User: The target is a four helix bundle protein from Bacteroidota, or possibly one domain of it.

Target sequence: MKSHKDLDIYNLAFEYAVEVHKLTLKLPKYELYEQGSQVRRSSKSIKDNIIEGYGRKAYKNDFIKFLIYAYASLLECKSQLEMISQLYPDLEVESMIVKYDELGAKIYKFTNYVESNWKTNR

Starting nanobody, numbered sequentially: QVQLVESGGGLVQAGGSLRLSCAASGLGFRFYGFGWFRQAPGKEREFVAAISFDGRTDYADSVKGRFTISRDNSKNTQYLQMNSLKPEDTAVYYCAAVEVTRTFREEDFQYWGQGTQVTVSS

The two are predicted to dock like this:
Amino acid sequence: MKSHKDLDIYNLAFEYAVEVHKLTLKLPKYELYEQGSQVRRSSKSIKDNIIEGYGRKAYKNDFIKFLIYAYASLLECKSQLEMISQLYPDLEVESMIVKYDELGAKIYKFTNYVESNWKTNR
Amino acid sequence: QVQLVESGGGLVQAGGSLRLSCAASGLGFRFYGFGWFRQAPGKEREFVAAISFDGRTDYADSVKGRFTISRDNSKNTQYLQMNSLKPEDTAVYYCAAVEVTRTFREEDFQYWGQGTQVTVSS
Repeated sequence: MKSHKDLDIYNLAFEYAVEVHKLTLKLPKYELYEQGSQVRRSSKSIKDNIIEGYGRKAYKNDFIKFLIYAYASLLECKSQLEMISQLYPDLEVESMIVKYDELGAKIYKFTNYVESNWKTNR
Repeated sequence: QVQLVESGGGLVQAGGSLRLSCAASGLGFRFYGFGWFRQAPGKEREFVAAISFDGRTDYADSVKGRFTISRDNSKNTQYLQMNSLKPEDTAVYYCAAVEVTRTFREEDFQYWGQGTQVTVSS
């Protein structure tokens, strides 16, 4: 039986959430519970929405809905990283932004694949 | 990236009905929320209705119960059904789109149509 851990997008979302968590620890102390908290929450939400969708994958539209929620969380996460990049240019945030661009493309492509190829009614 | 084209505007008697259409071209219709805004001469543009990517709707108080926004993902089109029209509904109606977010604000709409005139005569 396949699980959500066979999904490339889930594994990458998880890995990147861990990287973002560690990166936020390099922010100034007052950011830990401001911008750091925001981006930790959004980065973890990506994988959480992927797993929610996977649990509902028998229903095409439910799967797609949560994949789109994951994509929305990714856009939020990228926006927050872009702000951090502007405020703290000495942190190497831009490599994470590139990684999230790539993950976003993968989620987008997989969602369109599900839309085109999943059978309605299961 | 998405292009929006309104249609269905025109002249109608008070108490009548019109259905506006907004066809979207470009990638990923399901990744957008949509809205309708209107602007009467000499007035500020005002919110009319919005529909999220997953079908949740919101309406200005002035149109609740009379207007219905809907979307058809298979036709890449969103609609505004306007019933019980009043002369004060006379305006240029604009359809608009916003890339999906977990929460969206009206100021976040990124793409706009050219507008279609609706005129309600007494």

Advisor: All the structures and outcomes here are computed by a structural model, so they are plausible but have not been checked by measurement.

User: The first mutant is F53W, in the binder's CDR2. F53 rests against the target's K65, I68 and Y69. What does tryptophan do there?

Advisor: The modelled interaction gets weaker. The mutant has no reliable placement on the target, so its contacts are unknown. Tryptophan is still aromatic, but its larger double ring may fit this stretch of helix less well.

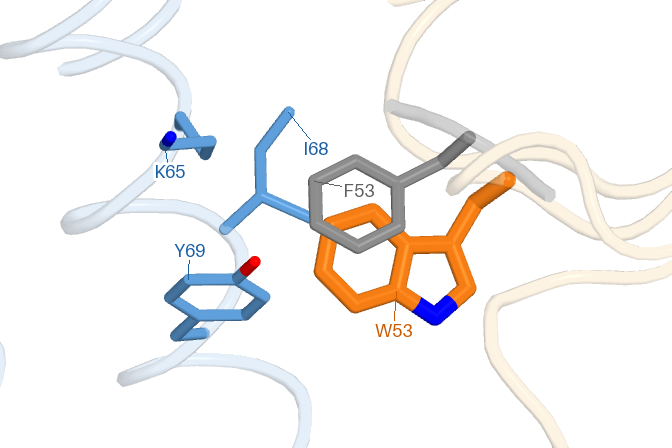
F53W beside the target's K65, I68 and Y69, with the old side chain in gray, the new one in orange and target residues in blue. Dashes in these pictures mark polar contacts in a single prediction; the text counts only contacts that most of the models share.

User: What about D54F/R102L? D54, in CDR2, touches the target's K65 and hydrogen-bonds to Y69. R102, in CDR3, has no consistent partner.

Advisor: Predicted affinity falls sharply, and no trustworthy pose emerges. Phenylalanine cannot make the aspartate's hydrogen bond, which is a possible cause. But the swaps arrive together and each removes a charge, so neither can be singled out.

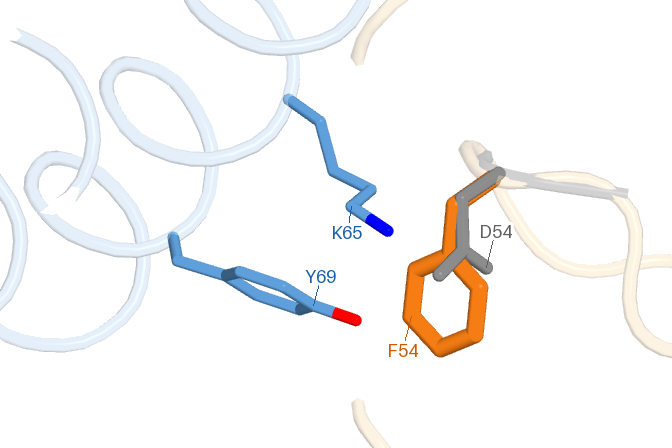
D54F laid onto the earlier design's pose, near the target's K65 and Y69.

User: In CDR1, the backbone of G28 hydrogen-bonds to the target's Y108. How does G28Y fare?

Advisor: It scores below the starting design. Its position on the target is uncertain, so I can only infer that a broad, rigid ring is hard to accommodate where glycine takes up so little room.

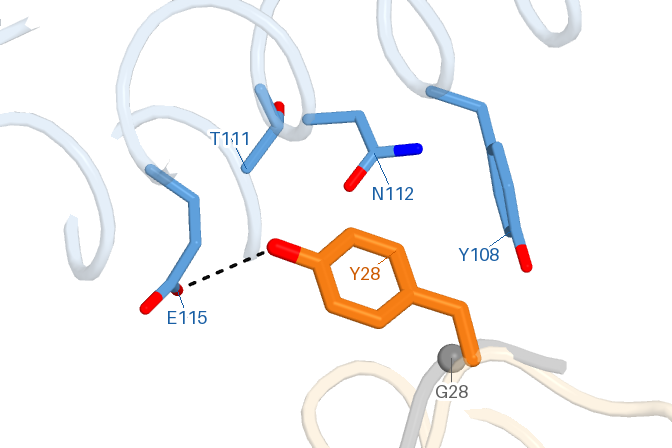
G28Y with the target's Y108, T111, N112 and E115.

User: F31, also in CDR1, sits among the target's I68, Y71, Y108 and T111. What happens with F31L?

Advisor: This swap is expected to hurt badly, and the model cannot settle on a bound arrangement. Leucine is hydrophobic too, but it is smaller and lacks a flat face. It probably cannot fill the space between the target's isoleucine and tyrosines as the ring does.

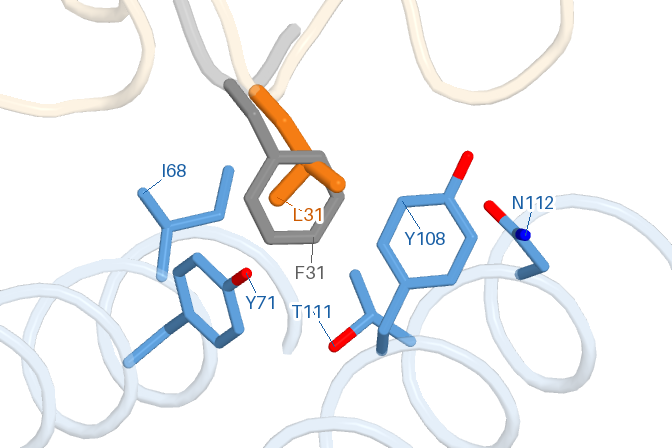
F31L among the target's I68, Y71, Y108, T111 and N112.

User: Back at F53, which lies against the target's K65, I68 and Y69, what does F53I give?

Advisor: The modelled interaction gets much weaker, with no dependable pose. Isoleucine branches close to the backbone and likely covers less of this surface than a ring. With tryptophan also scoring lower, the site seems to depend on shape as well as hydrophobicity.

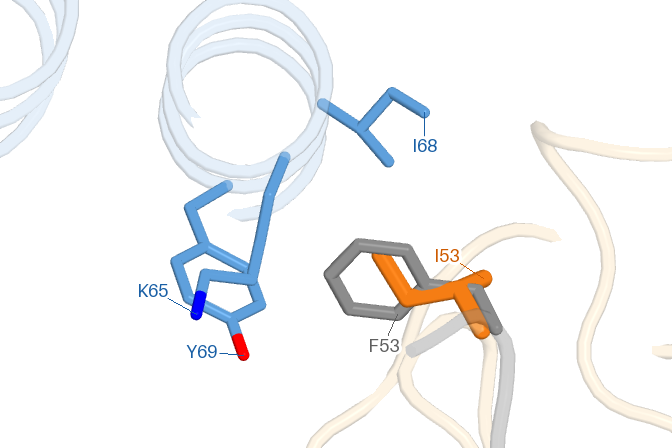
F53I next to the target's K65, I68 and Y69.

User: And G28T, replacing the glycine whose backbone bonds to the target's Y108?

Advisor: Predicted affinity stays about level, so the starting design remains the best design so far. T28 hydrogen-bonds to Y108 and also leans against it. There is evidently room for a small side chain, though this one may bury too little surface to matter.

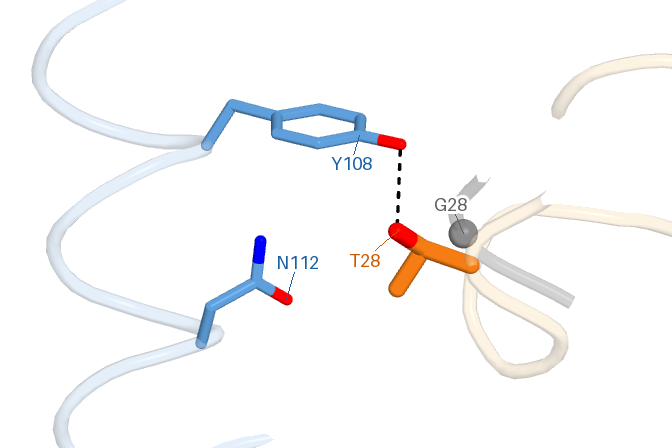
G28T near the target's Y108 and N112.

User: Next is R30M/V100P. R30, in CDR1, hydrogen-bonds to the target's N61 and lies against E115, forming a salt bridge with it. V100, in CDR3, touches I68 and A72.

Advisor: This mutant scores above the start and becomes the best design so far, so both swaps carry forward. M30 gives up the hydrogen bond and salt bridge, and lies along the target's T111, N112 and E115. P100 keeps I68 and trades A72 for Y71 and L75.

Exposed salt bridges often contribute little because water competes for the charges, so methionine's nonpolar contact may be a fair exchange. Proline may stiffen CDR3 while presenting its ring to hydrophobic neighbors. Which swap supplies the gain is unresolved.

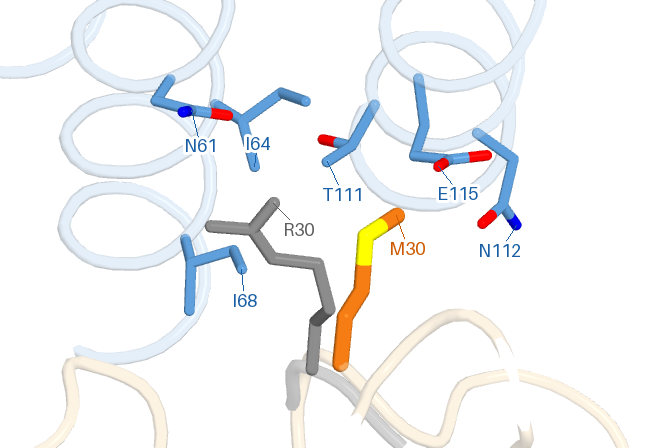
R30M with the target's N61, I64, I68, T111, N112 and E115.

User: On this new background, F53 touches the target's I68 and Y69. How does F53W do here?

Advisor: Predicted affinity falls relative to the best design so far. W53 keeps I68 and Y69 and also reaches K65, so lost contacts do not explain the drop. The larger ring may simply sit less comfortably.

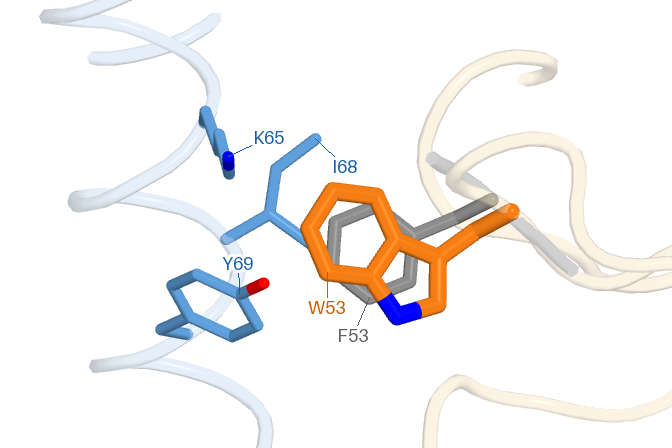
F53W in the R30M/V100P background, beside the target's K65, I68 and Y69.

User: F31 is still surrounded by the target's I68, Y71, Y108 and T111. What is the result of F31R?

Advisor: It scores far below the best design so far, and the binder is not placed with any certainty. Arginine can stack on tyrosines, but here it would presumably bury a charge in a largely hydrophobic site while giving up the phenyl ring's fit.

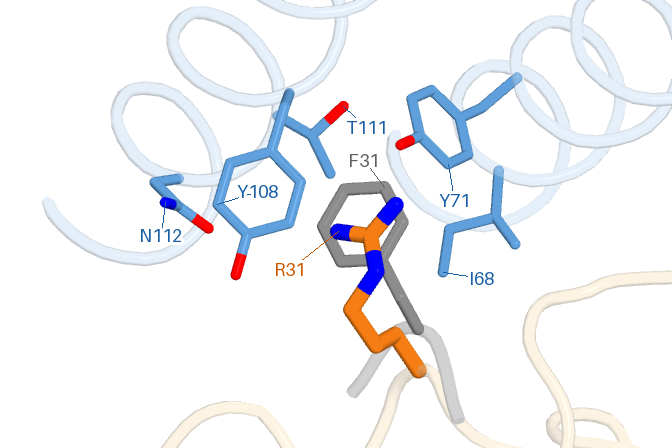
F31R among the target's I68, Y71, Y108, T111 and N112.

User: What about F31L, with those same target neighbors, now that M30 and P100 are present?

Advisor: Again the modelled interaction gets much weaker, leaving no credible pose. Leucine adds no charge, so the loss common to all these position 31 mutants is the ring itself. That points to a need for phenylalanine's size and flatness.

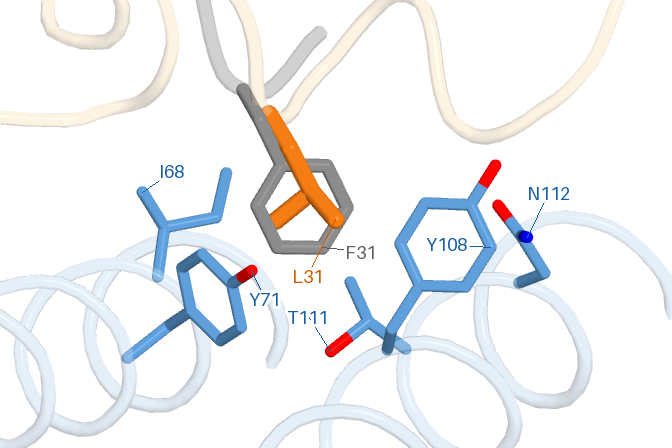
F31L in the R30M/V100P background, with the target's I68, Y71, Y108, T111 and N112.

User: Then D54N/E99D. D54 hydrogen-bonds to the target's Y69, and E99, in CDR3, touches L75. What is predicted?

Advisor: The pair is expected to hurt a great deal, although both swaps are chemically conservative. No reliable complex is available to inspect. Asparagine removes a charge and could weaken the bond to Y69, while aspartate shortens the reach of position 99. Either or both could be responsible.

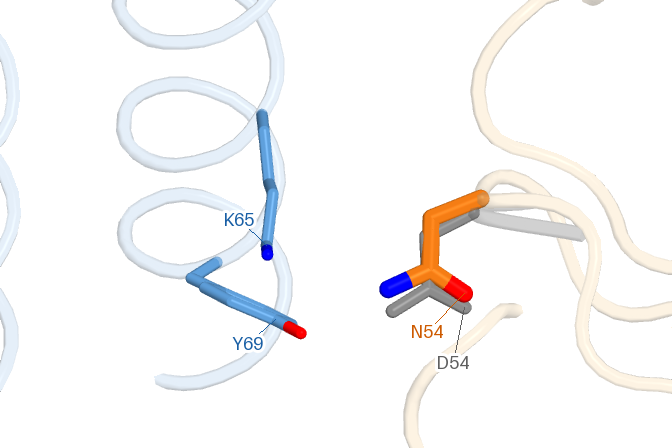
D54N laid onto the earlier design's pose, near the target's K65 and Y69.

User: The binder's P100 nestles against the target's I68, Y71 and L75. How does P100R compare?

Advisor: Predicted affinity falls steeply, and the binding mode becomes unclear. Valine and proline are both compact and nonpolar, whereas arginine probably crowds a long, charged chain into this patch. Any loop stiffening from proline would also be lost.

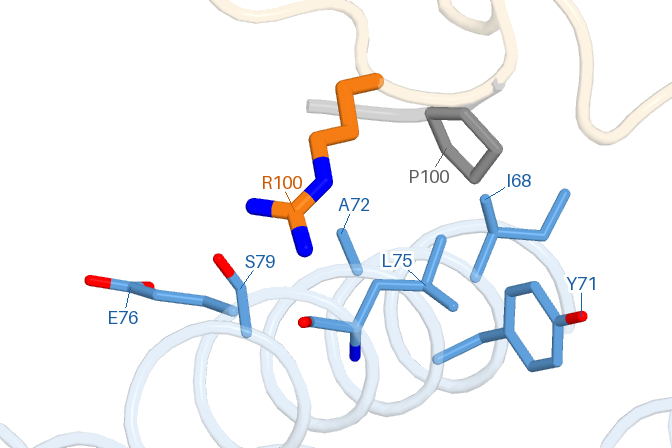
P100R laid onto the earlier design's pose, with the target's I68, Y71, A72, L75, E76 and S79.

User: G28 still offers its backbone hydrogen bond to the target's Y108. What does G28M do?

Advisor: The modelled interaction gets stronger, and G28M joins R30M/V100P in the best design so far. M28 keeps the backbone bond and lays its side chain across Y108, T111 and N112. Other binder residues adjust: M30 leaves T111 and N112 and meets I64, F31 loses T111, and E99 now touches and hydrogen-bonds to Y71.

Methionine likely reaches farther than threonine and bends to the surface more easily than tyrosine, though those two were assessed on the starting background.

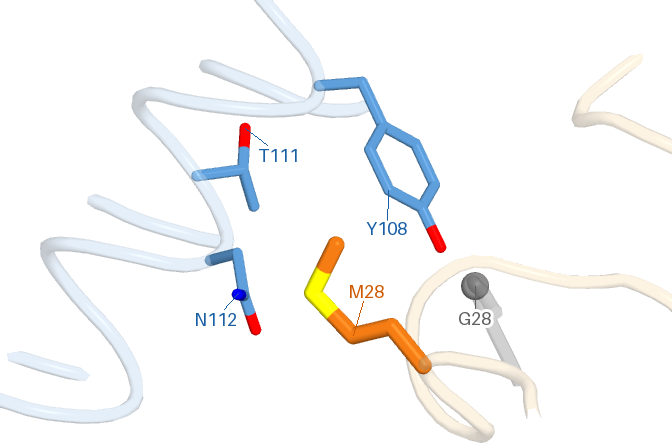
G28M against the target's Y108, T111 and N112.

User: With M28 in place, F53 still contacts the target's I68 and Y69. What does F53W do in this setting?

Advisor: It scores below the best design so far. W53 touches I64, K65 and I68 but loses Y69, and the binder shifts on the target. M28 moves from T111 and N112 to Y71, G104 and A105, while M30 loses I64. The bulkier ring seems to be accommodated at the expense of CDR1's fit.

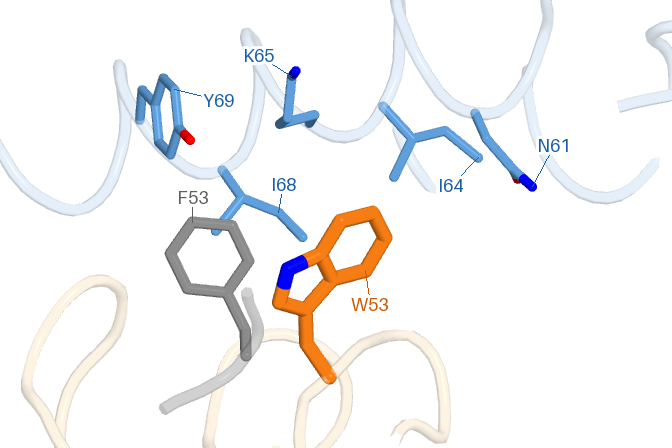
F53W in the background containing M28, with the target's N61, I64, K65, I68 and Y69.

User: And Y32W/F53I? Y32, in CDR1, rests against the target's Y108, and F53 against I68 and Y69.

Advisor: Predicted affinity falls a long way, and the model finds no convincing placement. F53I alone caused a large drop in the starting design, so losing that ring could be enough to explain this. The effect of Y32W by itself remains unknown.

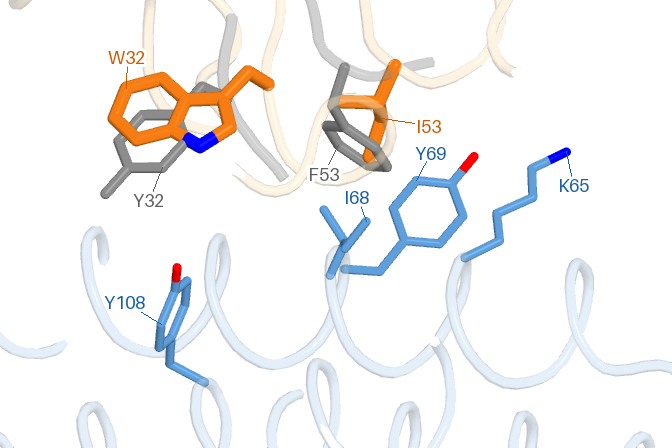
Y32W/F53I with the target's K65, I68, Y69 and Y108.

User: Which design comes out best overall?

Advisor: G28M/R30M/V100P, which scores far above the start. Its predicted interface is only moderately certain.

Final sequence: QVQLVESGGGLVQAGGSLRLSCAASGLMFMFYGFGWFRQAPGKEREFVAAISFDGRTDYADSVKGRFTISRDNSKNTQYLQMNSLKPEDTAVYYCAAVEPTRTFREEDFQYWGQGTQVTVSS

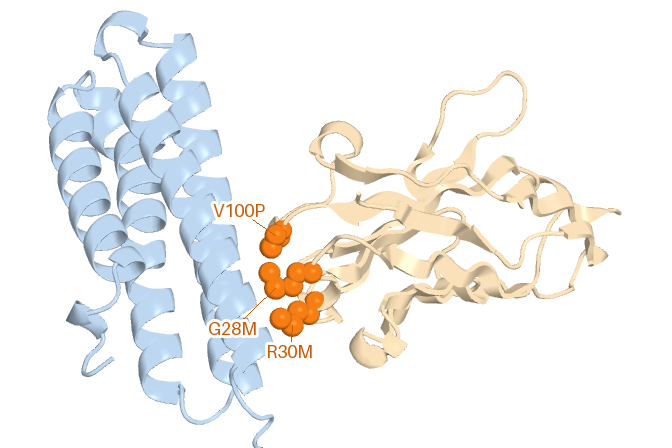
The whole final complex, with the target in pale blue, the binder in pale orange and the side chains that differ from the start as orange spheres.

User: What does this target want from a binder?

Advisor: The predictions favor close, mostly nonpolar coverage of the helical surface around the target's I68, Y69, Y71 and Y108. Phenylalanine is preferred at binder position 31, against I68, Y71 and Y108, and at 53, against I68 and Y69.

At binder position 28, they favor a flexible methionine that covers Y108, T111 and N112 while keeping the backbone hydrogen bond. Methionine at 30, against I64 and E115, and proline at 100, against I68 and Y71, are favored as a pair.

In the final model, the binder's D54 hydrogen-bonds to Y69, E99 hydrogen-bonds to Y71, R102 forms a salt bridge with E76, and Y32 touches Y108. These look worth keeping, though none was changed alone.

The predictions argue against leucine or arginine at 31, isoleucine or tryptophan at 53, tyrosine at 28 and arginine at 100. On this surface, a side chain's shape appears to matter as much as its hydrophobicity.